# Side-chain changes in a nanobody against an OsmC family protein

A helical glycine, its backbone open to approach, marks this site on an OsmC family protein from Pseudomonadota. Aliphatic side chains lie beside it, and a second helix adds acidic and polar groups. The binder is a 112-residue nanobody. All structures and binding outcomes described here are computed, and none is measured.

Target: MAIIRTGSAQWSGGIKDGKGAISTESGALSAYPYGFASRFENQKGSNPEELLGAAHAACFTMALSLILGGAGLTATDLQTSAKVSLEKKEAGYEITAVDLTLTGIVPGATPEQFAELADTAKANCPLSKVIRAAISLDATLKS

Starting nanobody: EVQLVESGGGLVQAGGSLRLSCVASGIISDSSVLAWYRQPPGNERDWVATIVRDKTFYADSVKGRFTVSRDNAKNTLYLQMNSLEPEDTATYYCWDVLRMIWGQGTLVTVSS

Structure prediction before any mutation:
């Protein structure tokens, strides 16, 4: 039995001057504006790439918490960001990379243990499994 | 539904050895994160050892005495326990971390 979560979008008008809205089932976004300018021209609004970044960072962080627990460790703080690269290629726009940056406070972990478990989370989180773009991880264990 | 079944527990004298097995009904691969935990009588479940690919991790209390390993062809996780002490008395559980499933446990009793 699958767990189903729904996100949605609405759009009116042309690609350049149209207006879009993004909504999530939970209400985290409720008709939140996005459009050409917020995606390609660094203007106010949301965009698909930052939403993918947030989703991937969240998925990775949860997977890491699970894996740490499997190794007898519990983080007091995990902070993850994901930089999603959108590039114009010959055949059109493509997401080419997601670069994860992680800092963690994990009592009892060595830097080597933390790096290995974080790499395992990168490889095994569900979002990583659907992303074809290159995924990198820079993990730092804070003292 | 994947299931984990531990075996190999029993009564052993202090200083002795036991080898525990955990057989999975599903595929175990190098991407699996597999762990042993133990629950001493009247206490909480404590982490013992974990294997991820070719790397192993051990709780300080068992380091040097216990060795975790696996045989992916047999879908089996192992725990070799040497130099056993009465403090090692517990029910031992295997845990498939990514699947979030536990085995039913196997009892190890170490007598003085």
């Amino acid at each position: 039995m699958a767990i189903i979560r729904t996100g949605s979008a609405q759009w009116s008008g042309g690609i350049k001057d149209g207006k879009g809205a993004i909504s999530t089932e939970s209400g985290a976004l409720s008709a939140y504006p996005y459009g050409f300018a917020s995606r390609f021209e660094n203007q106010k609004g949301s965009n698909p790439e930052e939403l993918l970044g947030a989703a991937h960072a969240a998925c990775f962080t949860m997977a890491l918490s699970l894996i740490l627990g499997g190794a007898g460790l519990t983080a007091t703080d995990l902070q993850t960001s994901a930089k999603v690269s959108l590039e114009k290629k010959e055949a059109g726009y493509e997401i080419t990379a997601v670069d994860l940056t992680l800092t963690g406070i994990v009592p009892g972990a060595t830097p080597e243990q933390f790096a290995e478990l974080a790499d395992t989370a990168k490889a095994n989180c569900p979002l990583s499994k659907v992303i074809r773009a290159a995924i990198s991880l820079d993990a730092t264990l804070k003292s | 539904e994947v299931q984990l079944v531990e075996s190999g527990g029993g009564l052993v004298q202090a200083g002795g050895s036991l080898r525990l097995s955990c057989v999975a009904s599903g595929i175990i691969s190098d991407s699996s994160v597999l762990a042993w935990y133990r629950q001493p009588p009247g206490n909480e479940r404590d982490w013992v050892a974990t294997i991820v690919r070719d790397k192993t991790f051990y709780a300080d209390s068992v380091k040097g005495r216990f060795t975790v390993s696996r045989d992916n062809a047999k879908n089996t996780l192992y725990l070799q326990m040497n130099s056993l002490e009465p403090e090692d008395t517990a029910t031992y559980y295997c845990w498939d971390v990514l699947r979030m499933i536990w085995g039913q446990g196997t009892l190890v009793t170490v007598s003085s």

Numbering is sequential along each chain and follows no antibody scheme. In the starting model, binder Trp47 and Thr50 hydrogen-bond to the backbone of the glycine, target Gly70. In the binder's loops, Val97 and Leu98 of CDR3 cover target Ile67, while Arg53 and Phe57 of CDR2 face the second helix.

Candidate 1. Following V52H and R53Y, the complex shows greatly impaired predicted binding. In the starting design, binder Val52 rests on target Thr120, and binder Arg53 forms salt bridges with target Glu116 and Asp119. The variant has no reliable placement. Lost charge pairing and added ring bulk are both plausible causes.

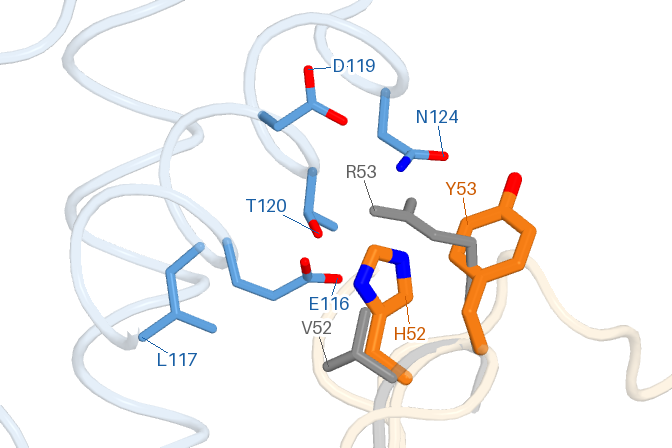
V52H and R53Y are laid onto the earlier pose near target Glu116, Asp119 and Thr120, with old side chains gray, new ones orange and target residues blue. Here and below, any dashes link polar atoms that lie close in one sampled model; the text goes by what most predictions agree on, which may be fewer bonds.

Candidate 2. As a result of R53Q and L98Y, much predicted affinity is lost. Glutamine cannot reproduce the binder arginine's salt bridges, and tyrosine puts a large ring where leucine meets target Ile67 and Asn124. No dependable pose emerges, and either change could be responsible.

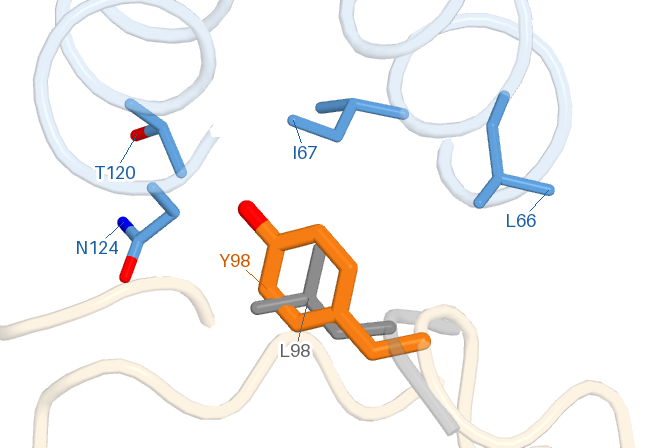
L98Y is shown with target Leu66, Ile67, Thr120 and Asn124.

Candidate 3. Taken on its own, V97F appears to strongly disfavor modelled binding. Binder Val97 sits against target Leu66, Ile67 and Gly70, whereas the phenylalanine variant cannot be placed with confidence. Both side chains are hydrophobic, which suggests a problem of size or shape.

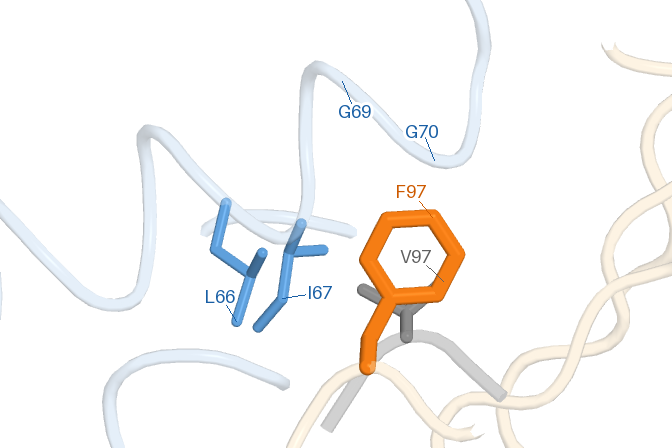
V97F is shown with target Leu66, Ile67, Gly69 and Gly70.

Candidate 4. The S31N, L98I variant is predicted to bind the target better, and it becomes the running best. In CDR1, binder Ser31 only grazes target Asn124, while Asn31 makes a backbone hydrogen bond to it. Binder Ile98 keeps leucine's contacts with target Ile67 and Asn124, and binder Val33 now also reaches Ile67. The loops may be seated more closely, though neither change can be credited alone.

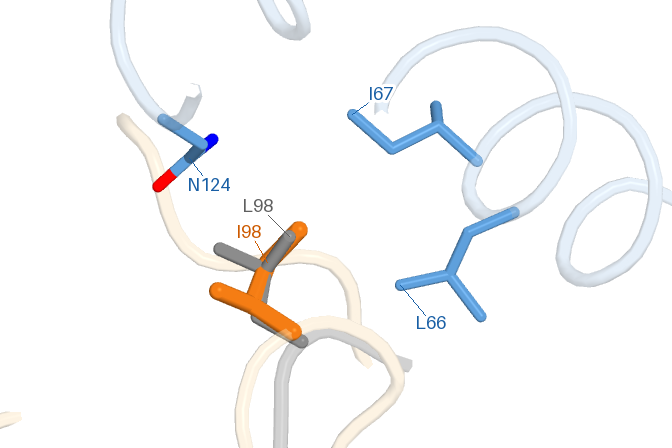
L98I is shown with target Leu66, Ile67 and Asn124.

Candidate 5. Benchmarked against the running best, the A35L, F57W variant ranks lower for predicted binding. Binder Ala35 lightly brushes target Gly70, and binder Phe57 lies on target Gln113 and Leu117. Both replacements are larger and may crowd the interface, but the new pose is too uncertain to tell.

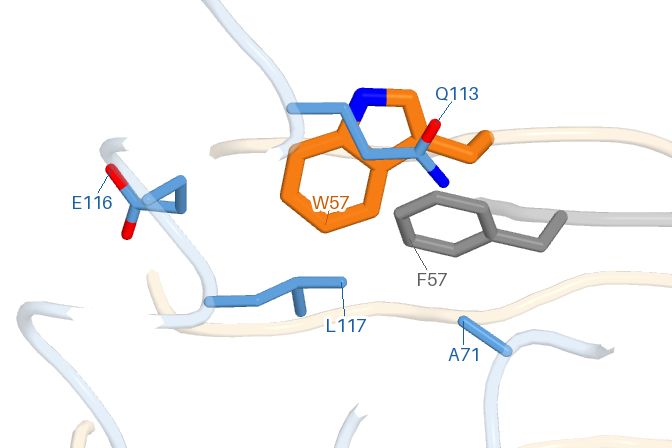
F57W is shown with target Ala71, Gln113, Glu116 and Leu117.

Candidate 6. Following A35Q and F57M, the complex shows much weaker computed binding and no settled arrangement. Glutamine brings a longer, polar side chain near target Gly70, while flexible methionine replaces the flat ring on target Gln113 and Leu117. Either could spoil the fit.

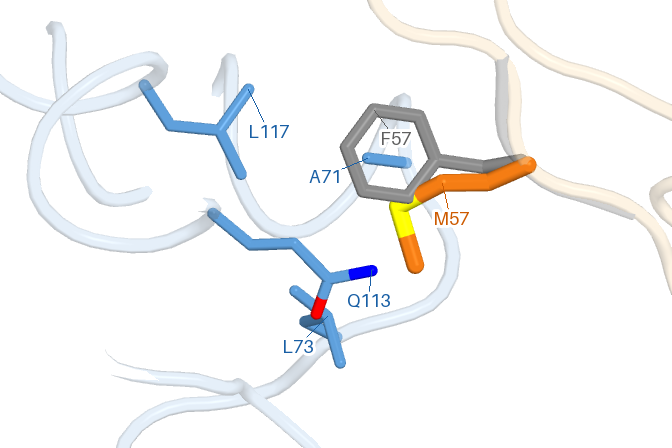
F57M is laid onto the earlier pose beside target Ala71, Leu73, Gln113 and Leu117.

Candidate 7. As a result of T50K, predicted affinity falls steeply. Binder Thr50 hydrogen-bonds to the backbone of target Gly70 and fits against both that residue and Ala71. The lysine variant finds no convincing pose, probably because so close an approach leaves little room for a long, charged chain.

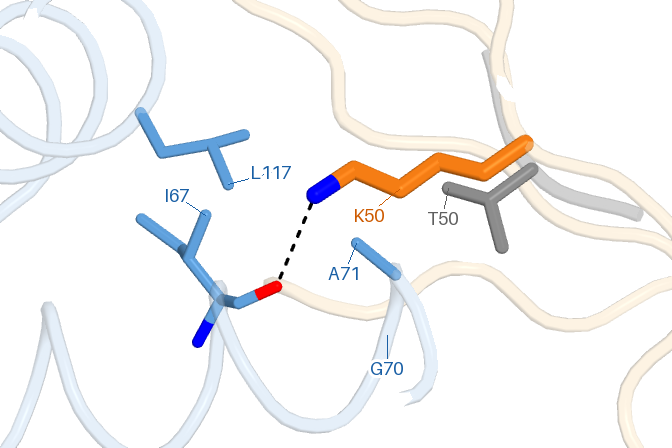
T50K is shown with target Ile67, Gly70, Ala71 and Leu117.

Candidate 8. Taken together, V33K and V97S appear to disfavor modelled binding heavily. Both binder valines touch target Ile67, and Val97 also meets target Leu66 and Gly70. The variant's position is unresolved, but charged and small polar groups would be poor cover for this nonpolar patch.

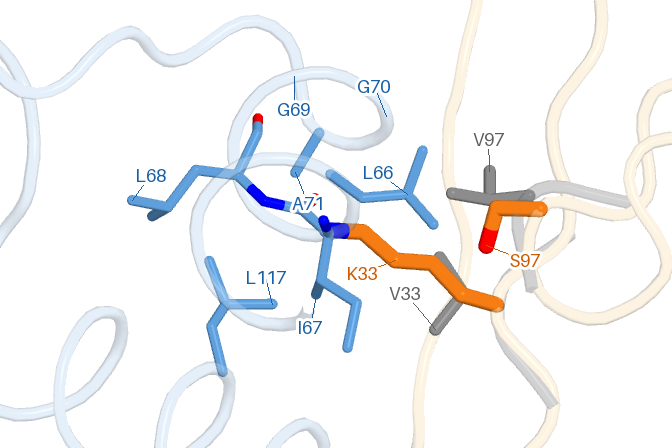
V33K and V97S are laid onto the earlier pose near target Leu66, Ile67 and Gly70.

Candidate 9. The K55N, I98N variant is expected to bind far worse. Binder Lys55 forms a salt bridge with target Glu112 and leans on target Glu116, while binder Ile98 covers target Ile67 and Asn124. The asparagines remove both a charge and hydrocarbon surface, and no trustworthy pose remains to show which matters more.

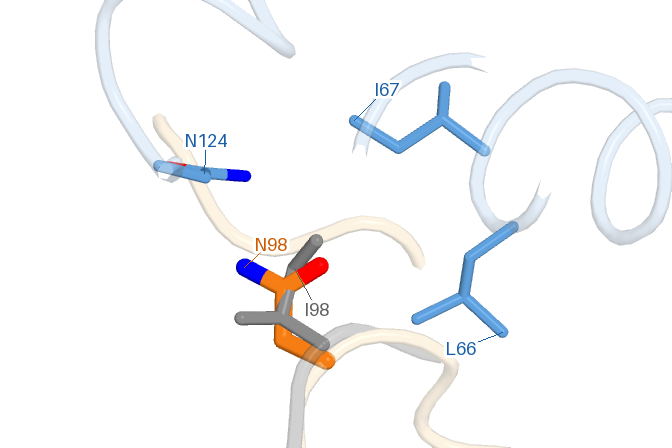
I98N is shown with target Leu66, Ile67 and Asn124.

Candidate 10. Benchmarked against the running best, the V97L variant ranks higher for predicted binding and is carried forward. Binder Leu97 meets target Leu66, Ile67 and Gly70, just as valine does, while binder Met100 loses its contact with Leu66. One extra carbon plausibly fills the space better without the rigid bulk of phenylalanine.

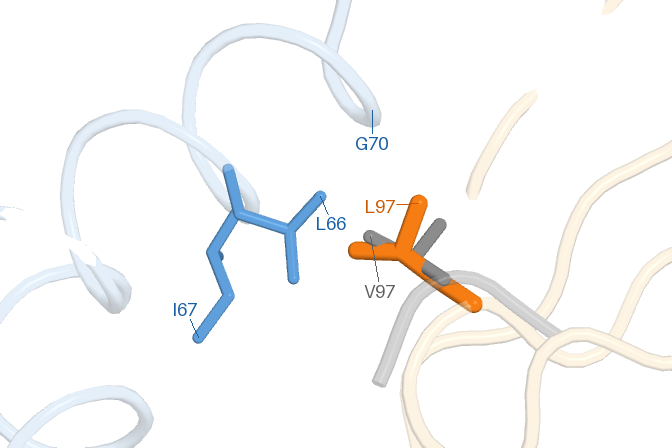
V97L is shown with target Leu66, Ile67 and Gly70.

Candidate 11. Following L97V and I98L, which restore the starting CDR3, the complex shows impaired predicted binding. Binder Val97 keeps target Leu66 and Gly70 but misses Ile67, and binder Leu98 retains isoleucine's partners. Binder Tyr37 and Met100 regain contacts, but binder Asn31, Val52 and Lys55 lose packing against target Ala123, Leu117 and Glu112, respectively. Small CDR3 differences thus seem to affect how the other loops meet the second helix.

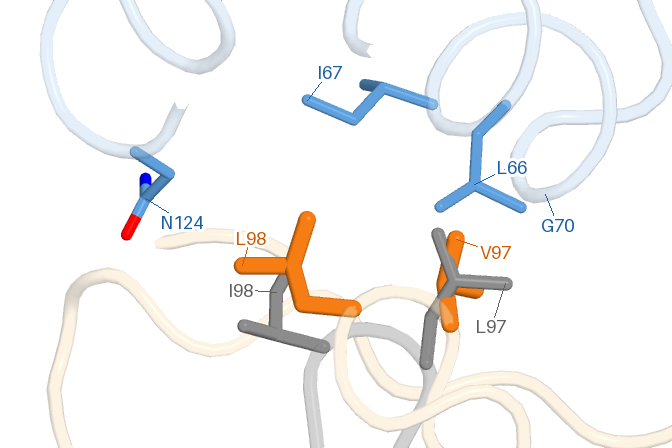
L97V and I98L are shown with target Leu66, Ile67, Gly70 and Asn124.

Candidate 12. As a result of R53H and L97F, a large share of computed affinity is lost, along with any reliable pose. Histidine is shorter than arginine and mostly neutral, making it an unlikely bridge to target Glu116 and Asp119. Phenylalanine replaces leucine against target Leu66 and Ile67, where it is already disfavored alone in candidate 3.

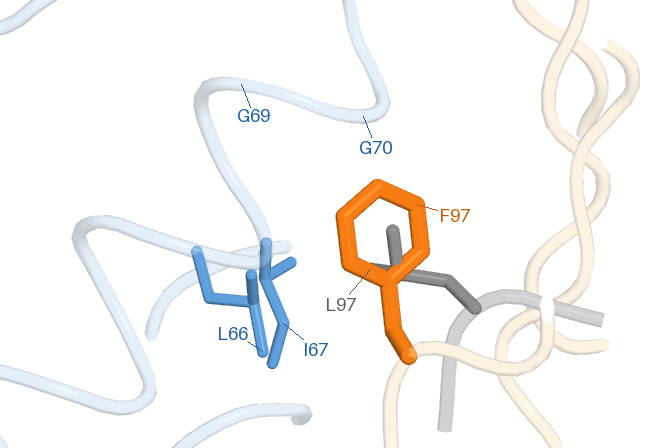
L97F is shown with target Leu66, Ile67, Gly69 and Gly70.

Candidate 13. Taken as a pair, K55R and I98V appear to disfavor predicted binding. Binder Arg55 lies along target Glu112, Gln113 and Glu116 but lacks lysine's salt bridge to Glu112. The shorter binder Val98 keeps target Asn124 and loses Ile67. Each conservative change gives up an interaction, so both may contribute.

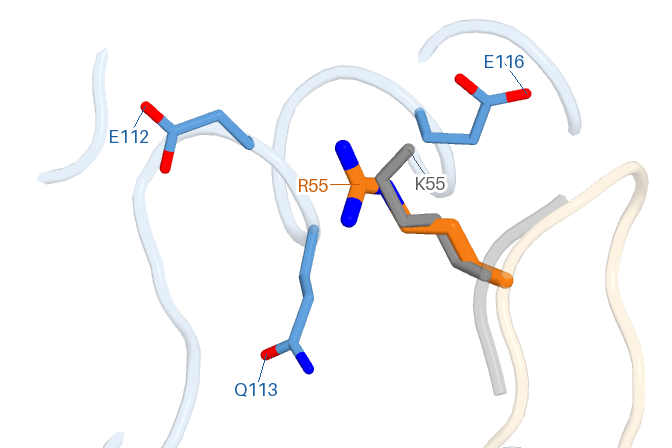
K55R is shown with target Glu112, Gln113 and Glu116.

Candidate 14. The D30N, K55L variant is predicted to bind far better and becomes the running best. Binder Leu55 gives up the salt bridge to target Glu112 and settles against target Gln113, Glu116 and Leu117. Binder Arg53 gains a hydrogen bond to target Thr120, and binder Asp54 no longer sits near the like charge of target Glu116. Binder residue 30 has no steady contact before or after. The contacts point to leucine, although removing a negative charge at position 30 may also help against this acidic site.

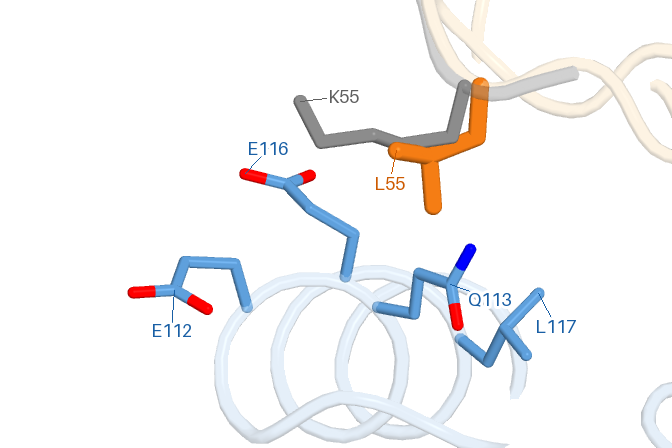
K55L is shown with target Glu112, Gln113, Glu116 and Leu117.

Candidate 15. Benchmarked against the running best, the V33N, R53K variant ranks far lower for modelled binding. Binder Asn33 loses valine's contact with target Ile67 and only skims target Thr120 and Asn124. Binder Lys53 keeps both salt bridges but loses arginine's packing and hydrogen bond with target Thr120. Binder Asn31 also releases target Ala123 and Asn124, and CDR3 contacts shift. Preserving charge is evidently not enough in this combination.

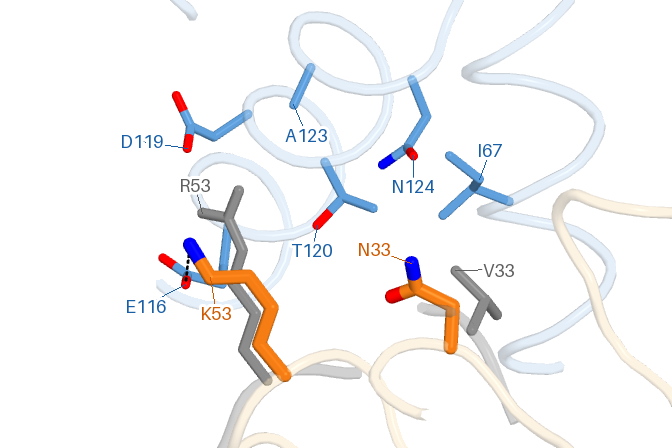
V33N and R53K are shown with target Ile67, Glu116, Asp119, Thr120 and Asn124.

Candidate 16. Following L55K and I98L, the complex shows severely impaired predicted binding and cannot be placed reliably. The changes remove the binder leucine on target Gln113, Glu116 and Leu117 and alter the branching against target Ile67. The drop is consistent with candidates 11 and 14, but the contacts do not explain the lost pose, since both residues occur in the starting design.

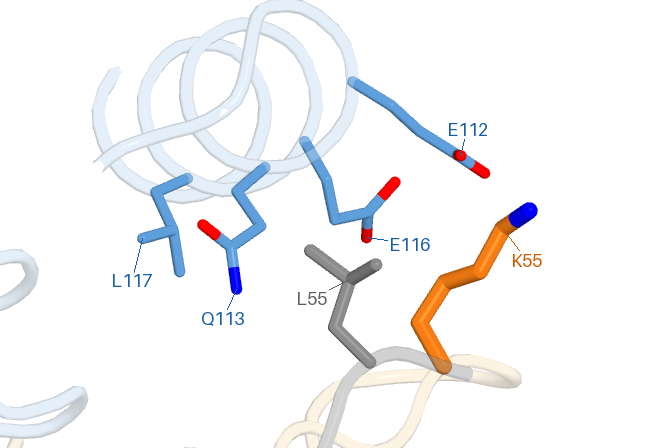
L55K is shown with target Glu112, Gln113, Glu116 and Leu117.

Candidate 17. As a result of F57R, expected affinity drops sharply. In the running best, binder Phe57 spans target Ala71, Gln113 and Leu117. Arginine hydrogen-bonds to target Gln113 and the backbones of Ala71 and Gly108, and touches target Leu73, but it leaves Leu117. Binder Arg53 also loses its salt bridge to target Glu116. The new polar bonds apparently fail to repay these losses.

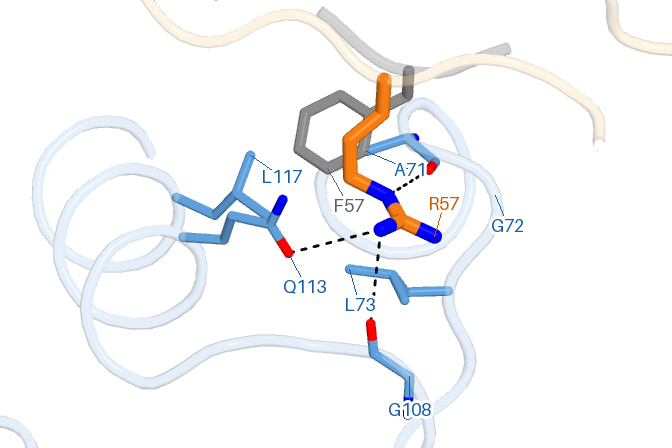
F57R is shown with target Ala71, Leu73, Gly108, Gln113 and Leu117.

Candidate 18. Taken on its own, F57I appears to strongly disfavor computed binding. Of the ring's target partners, binder Ile57 keeps only Ala71. Binder Val52 also parts from target Leu117, and binder Arg53 loses its hydrogen bond to target Thr120. Isoleucine is hydrophobic but seems too short to span both helices.

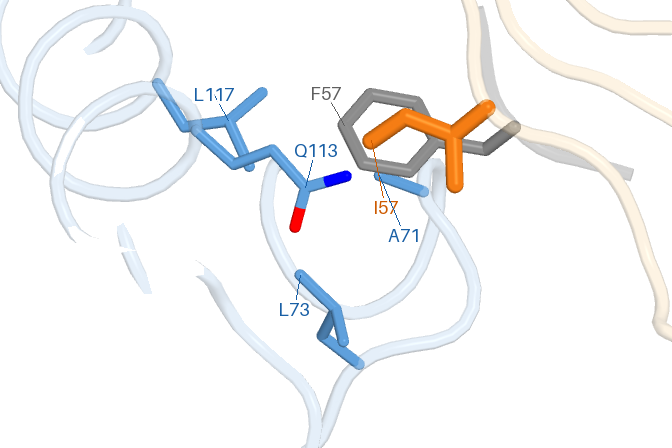
F57I is shown with target Ala71, Leu73, Gln113 and Leu117.

The best design overall is candidate 14, which carries D30N, S31N, K55L, V97L and L98I. It is predicted to bind far better than the start, and its interface is modelled with confidence.

Final nanobody: EVQLVESGGGLVQAGGSLRLSCVASGIISNNSVLAWYRQPPGNERDWVATIVRDLTFYADSVKGRFTVSRDNAKNTLYLQMNSLEPEDTATYYCWDLIRMIWGQGTLVTVSS

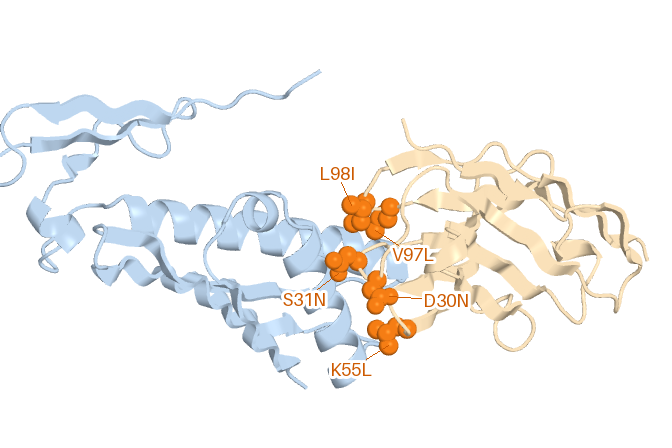
The final complex shows the target in pale blue and the binder in pale orange, with side chains that differ from the start as orange spheres.

The predictions favor medium-sized aliphatic side chains over target Leu66 and Ile67, supplied by binder Leu97, Ile98 and Val33. At target Gly70 and Ala71, they favor a compact hydrogen-bonding residue, binder Thr50, with binder Trp47 alongside. Around target Leu117, they favor nonpolar cover from binder Val52, Leu55 and Phe57, whose ring links both helices. Polar contacts come from binder Arg53, which engages target Glu116, Asp119 and Thr120, and from binder Asn31 at target Asn124.

Single changes argue against lysine at binder position 50, phenylalanine at 97, and arginine or isoleucine at 57. Paired changes argue, less directly, against replacing binder Arg53, enlarging Ala35, or placing polar residues at 33, 97 and 98.